# Antibody Fv design against ClpS

The target is the ATP-dependent Clp protease adapter protein ClpS, from the Terrabacteria group: MSTLTVTPVLGSGVETRNQTLKPWKVIVLNDDFNTFEHVARCLLKYIPNLTPDRAWELTNQIHNEGRAIVWVGSLEQAELYHEQLKREGLTLAPLENT

The starting Fv, with its heavy chain (HC) and light chain (LC) each numbered sequentially: VH: QVQLQESGPGLVKPSETLSLTCTVSGFFDPILEIHWVRQAPGKGLEWLGVINTRGQKEYNTPFTSRLTISVDTSKNQFSLKLSSVTAADTAVYYCARILDRSLDHWGQGTLVTVSS VL: EIVLTQSPDFQSVTPKEKVTITCRASQSIRNYLHWYQQKPDQSPKLLIKHASTLQSGIPSRFSGSGSGTDFTLTINSLEAEDAATYYCQQLLNNRSTFGQGTKLEIK

All structures and binding changes described here are computed predictions, and none has been measured.

## The heavy-chain loops at target H38 and R41

The first mutant combines HC D29T/R101K with LC N94G. In the starting design, HC D29 forms a salt bridge with target R41, and HC R101 hydrogen-bonds to target N34, E37, H38 and E88. LC N94 rests against target T35 and F36 and bonds to the F36 backbone. The mutant is predicted to bind far worse, and no reliable complex emerges. Losing a charge pair and several hydrogen bonds is a plausible cause, but the mutations cannot be judged separately.

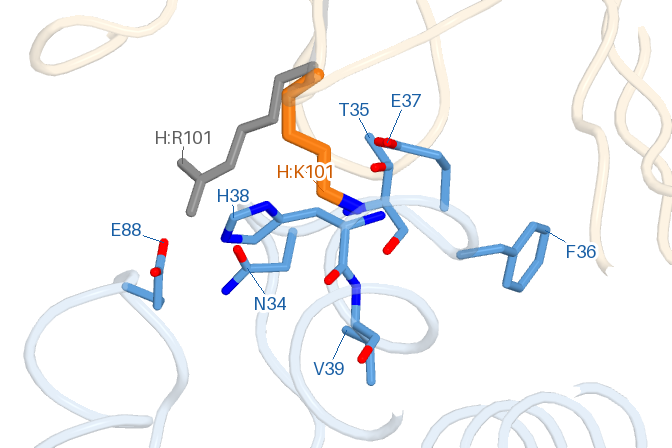
HC R101K overlaid on the starting pose near target N34, E37, H38 and E88, with the old side chain gray, the new one orange and target residues blue. The close-ups each come from a single predicted structure, whose polar contacts are dashed; a bond that most other predictions lack is treated as absent in the text.

HC I31Q changes a CDR-H1 residue that nestles among target E37, A40, R41, L44 and W56. The predicted effect is strongly negative, leaving the binding mode uncertain. This patch is largely nonpolar, so a glutamine amide would probably give up water without finding enough hydrogen-bond partners in return.

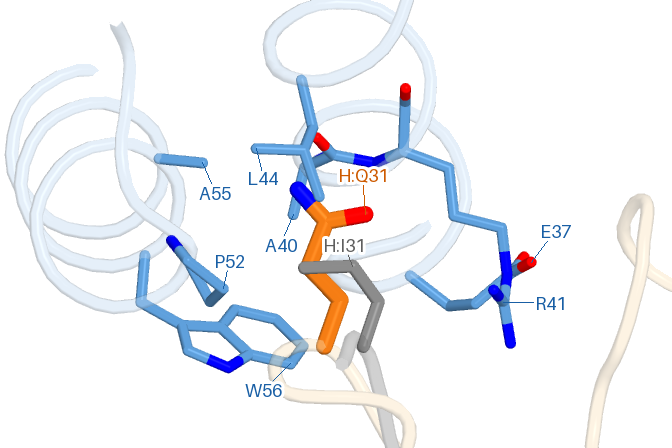
HC I31Q overlaid on the starting pose among target A40, R41, L44 and W56.

In HC L32F/R101L, one mutation replaces a leucine that only grazes target W56, and the other replaces the CDR-H3 arginine bonded to target N34 and H38. This mutant is a poorer predicted binder. HC F32 stays peripheral, while HC L101 lies against target T35 and H38 with none of the arginine's hydrogen bonds. HC D100 also loses its backbone bond to target E37, and HC P30 its contact with target L44. The missing polar network is the likelier cause, though HC L32F may contribute.

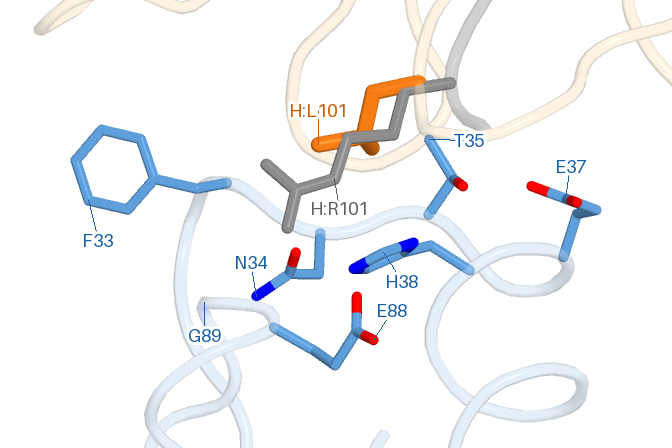
HC R101L beside target N34, T35, E37 and H38.

## The light chain at target F33

LC R30V alters a CDR-L1 arginine that lies against the ring of target F33. The mutant is predicted to bind much worse, and its contacts cannot be assigned with confidence. Arginine offers an aromatic ring a long aliphatic stem and a flat, charged tip, and valine may simply be too short to replace them.

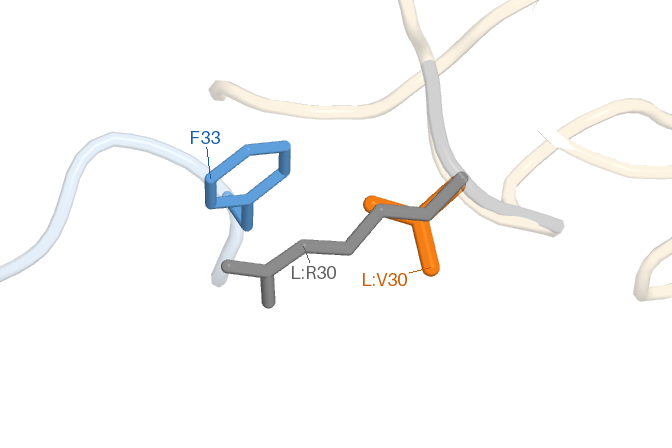
LC R30V overlaid on the starting pose next to target F33.

The next mutant joins HC I31P to LC R30Y/N94T. The original residues touch, respectively, the target's L44 and W56 patch, F33, and the T35 and F36 pair. The result is a far poorer predicted binder with no dependable pose. Proline restricts the backbone and could distort CDR-H1, but either light-chain mutation could also be responsible.

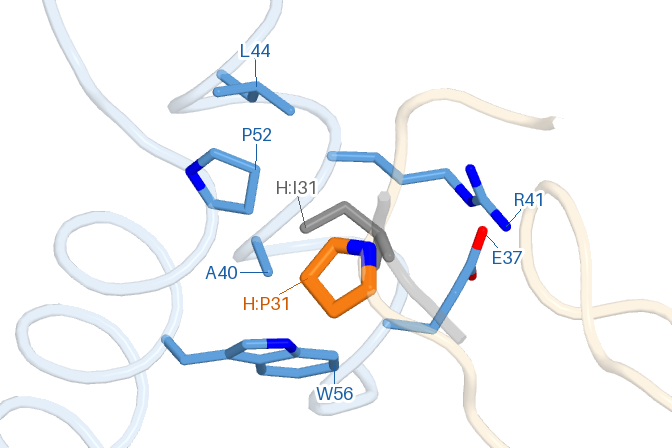
HC I31P overlaid on the starting pose among target A40, R41, L44 and W56.

LC R30I/L92W/N94Q changes two residues that flank target F33, along with the asparagine bonded to the target F36 backbone. The predicted effect is again strongly negative, and the Fv finds no convincing placement. Larger side chains may crowd CDR-L3, while isoleucine may lack the arginine's reach.

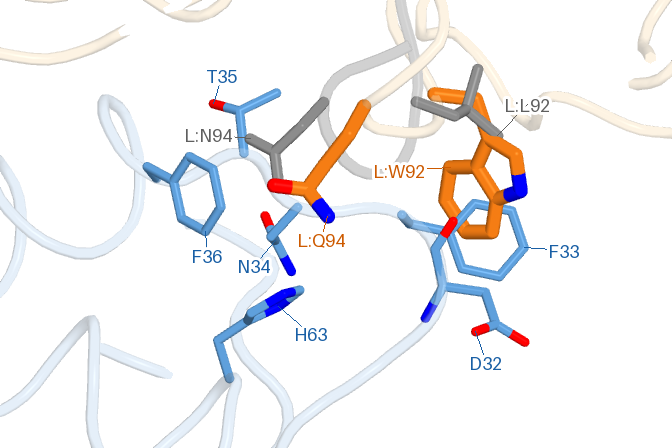
LC L92W/N94Q overlaid on the starting pose near target D32, F33, T35 and F36.

Pairing HC D29T with LC L92F alters both the salt-bridge partner of target R41 and a leucine against target F33. This mutant is predicted to bind far worse, with too uncertain a structure to inspect. Both mutants containing HC D29T fare badly, which fits a useful salt bridge, but neither isolates it. The starting design is still the current lead.

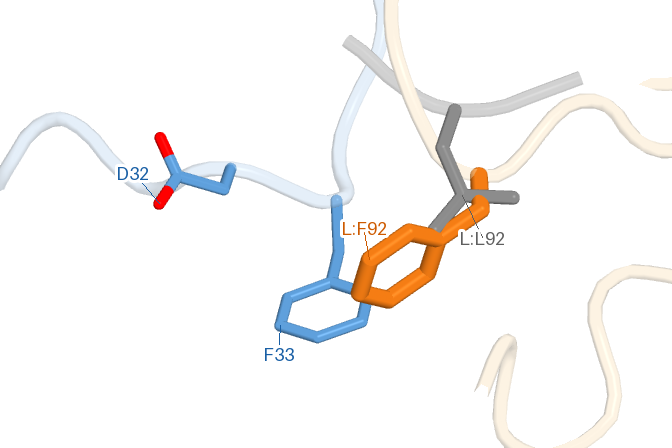
LC L92F overlaid on the starting pose beside target D32 and F33.

## The helical face around target E37 and W56

HC I31L/I98V/L99Y changes three hydrophobic residues. HC I31 occupies the patch by target L44 and W56, HC I98 touches target E37 and bonds through its backbone to target R41, and HC L99 leans on that same arginine. The mutant is predicted to bind better and becomes the current lead.

HC L31 now reaches target P52 in place of E37, HC V98 still touches target E37, and HC Y99 lies against target R41. LC N93 gains a backbone bond with target N34, while the backbone bonds from HC positions 31 and 98 to target R41 drop out, as does the HC P30 contact with target L44. A closer leucine fit or an aromatic ring beside the arginine could explain the gain, but the credit belongs to the set.

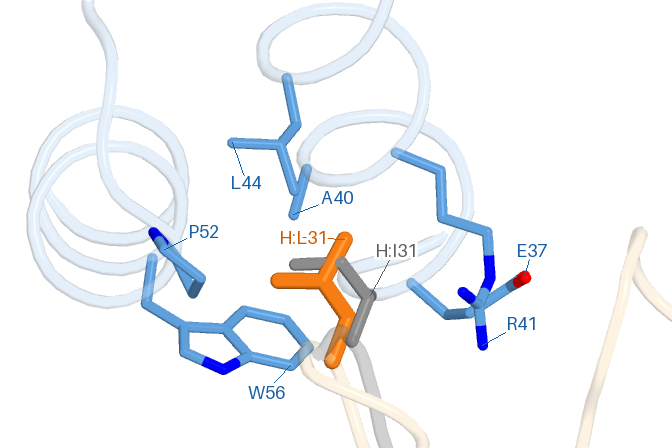
HC I31L among target A40, R41, L44, P52 and W56.

On this new background, HC E33H/R54E is combined with LC N94P. HC E33 bonds to the backbone of target E37, HC R54 pairs with target D53 and rests on W56, and LC N94 bonds to the target F36 backbone. The predicted effect is strongly negative, with no trustworthy complex. Placing a glutamate near target D53 probably causes repulsion, and the other mutations put hydrogen bonds at risk.

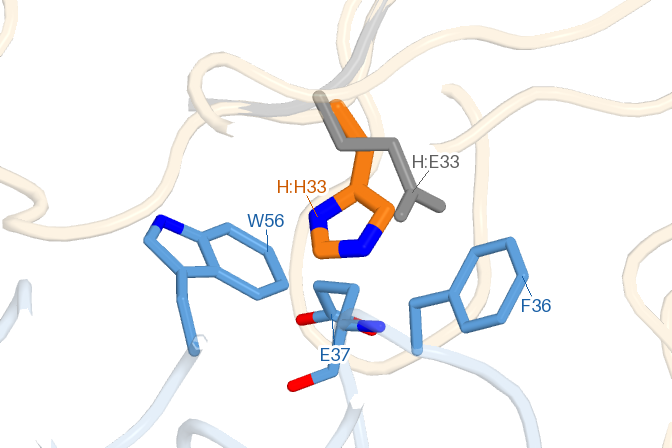
HC E33H overlaid on the current lead's pose near target F36, E37 and W56.

HC D100E lengthens a CDR-H3 residue whose backbone hydrogen-bonds to target E37. This mutant is a much poorer predicted binder, and its pose is unresolved. The contacts do not explain the result, since the charge is unchanged and the bond does not involve the altered side chain.

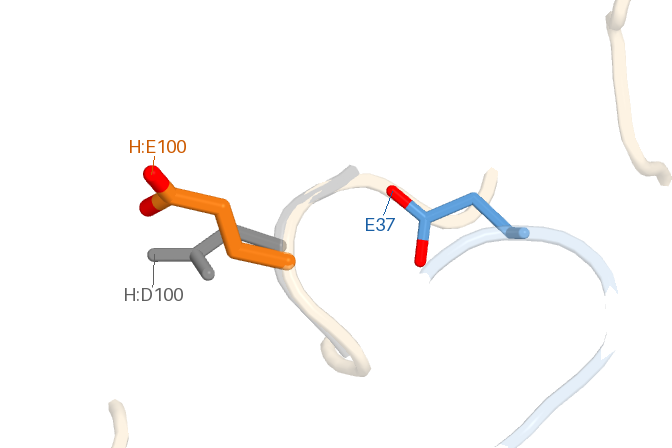
HC D100E overlaid on the current lead's pose beside target E37.

HC E33N puts a shorter, neutral amide in place of the glutamate that touches target E37 and bonds to its backbone. The mutant is predicted to bind far worse and yields no reliable contacts. Asparagine can form hydrogen bonds, but it may not reach this partner, and it is a weaker acceptor than a carboxylate.

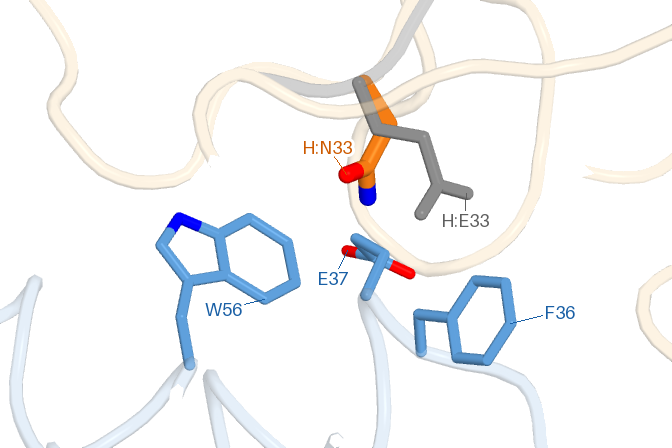
HC E33N overlaid on the current lead's pose by target F36, E37 and W56.

HC E33G removes that same side chain from beside target E37 altogether. The predicted effect is strongly negative here too, with no settled binding mode. Taken with the asparagine result, this suggests that the site depends on glutamate's length, its charge or both.

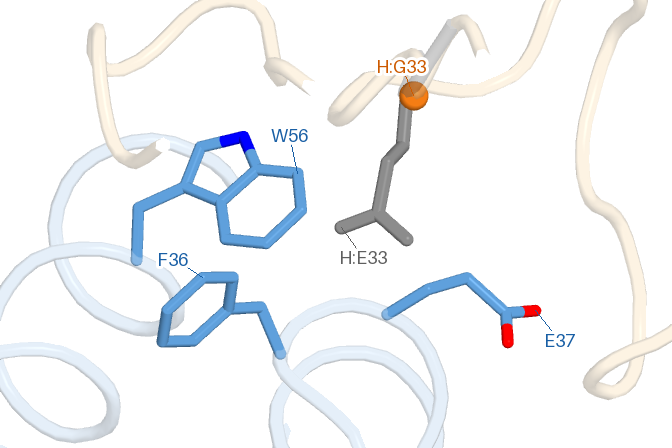
HC E33G overlaid on the current lead's pose with target F36, E37 and W56.

## CDR-H2 and the surrounding loops

HC R54D comes with LC R30F/N94Y, replacing the partner of target D53, an arginine on target F33, and the asparagine against target T35 and F36. The mutant is a far poorer predicted binder whose placement is unclear. Charge repulsion at target D53 is again plausible, as is crowding by the tyrosine, but their shares cannot be separated from that of LC R30F.

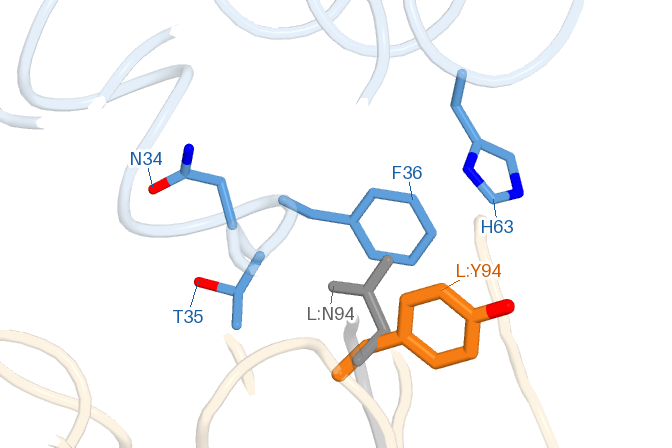
LC N94Y overlaid on the current lead's pose near target N34, T35, F36 and H63.

Another mutant pairs HC G55E with LC L92I. The CDR-H2 glycine has no consistent target contact, and the CDR-L3 leucine touches target F33. The predicted effect is positive, and both mutations pass into the current lead. HC E55 makes no consistent contact either, and LC I92 stays against target F33, so the contacts offer no explanation. A subtle change in packing or loop shape is possible.

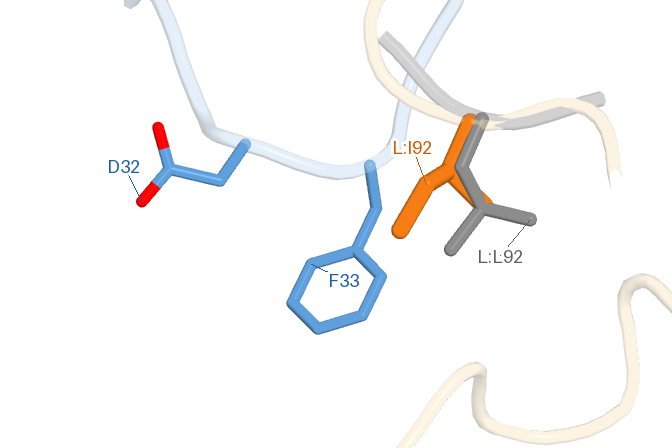
LC L92I beside target D32 and F33.

HC Q56M replaces a glutamine that touches target F36 and hydrogen-bonds to target N60. The mutant is predicted to bind better and takes over as the current lead. Methionine gives up the hydrogen bond but keeps both neighbors and adds target T59. Its flexible, nonpolar chain probably suits the surface beside target F36 well enough to outweigh the lost bond.

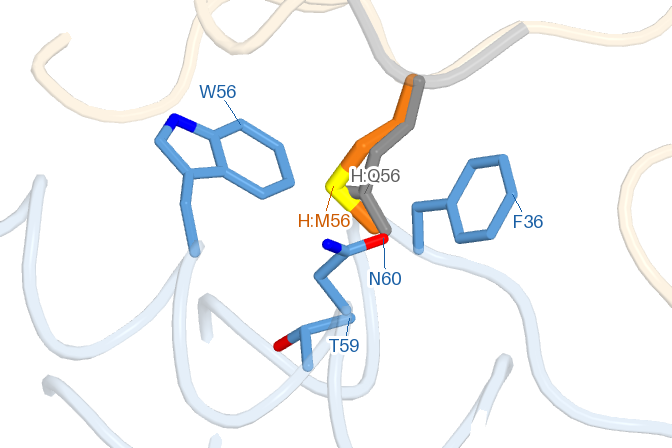
HC Q56M among target F36, W56, T59 and N60.

HC L31I/D100E restores isoleucine where leucine touches target A40, R41, L44, P52 and W56, and lengthens the aspartate whose backbone bonds to target E37. Predicted binding is about the same, so the current lead stays. HC I31 trades target P52 for E37, HC E100 keeps the backbone bond, and HC R101 gains packing against target N34. Since HC D100E alone is strongly negative on an earlier background, its effect appears to depend on the rest of the sequence.

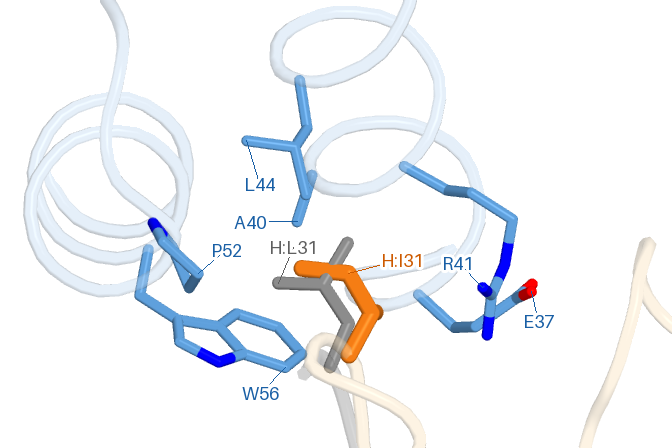
HC L31I among target E37, A40, R41, L44, P52 and W56.

## The interface as a whole

The best design carries HC I31L/G55E/Q56M/I98V/L99Y and LC L92I. It has a confidently modelled interface and is predicted to bind far better than the starting Fv.

Its sequence: VH: QVQLQESGPGLVKPSETLSLTCTVSGFFDPLLEIHWVRQAPGKGLEWLGVINTREMKEYNTPFTSRLTISVDTSKNQFSLKLSSVTAADTAVYYCARVYDRSLDHWGQGTLVTVSS VL: EIVLTQSPDFQSVTPKEKVTITCRASQSIRNYLHWYQQKPDQSPKLLIKHASTLQSGIPSRFSGSGSGTDFTLTINSLEAEDAATYYCQQLINNRSTFGQGTKLEIK

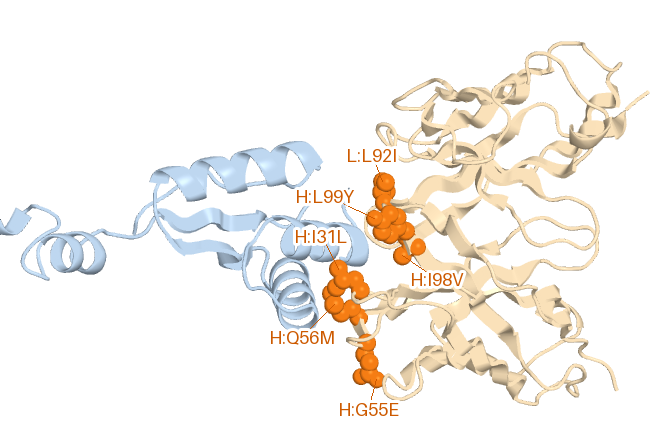
The final complex, with ClpS pale blue, the Fv pale orange and side chains that differ from the start as orange spheres.

On the ClpS helices, the predictions favor nonpolar packing: leucine or isoleucine at HC 31 against target A40, L44 and W56, and methionine at HC 56 beside target F36 and T59. HC V98 and Y99 suit the surface at target E37 and R41, although their support comes only from a combined mutant.

They also favor keeping the polar contacts around target E37. The evidence is clearest for HC E33, which reaches the target backbone. Combined mutants point less directly to keeping HC R101 at target N34 and H38, HC D29 opposite target R41, and LC N94 at the target F36 backbone. Around target F33, the preferred arrangement is a long arginine at LC 30 and an aliphatic residue at LC 92.

The predictions argue against glutamine at HC 31, shorter neutral residues at HC 33 and valine at LC 30. Proline at HC 31, acids at HC 54 near target D53 and aromatics at LC 92 appear only in poorly faring combinations, so they are suspect on weaker evidence. Aspartate is the safer choice at HC 100, where glutamate is tolerated in one background but not in another.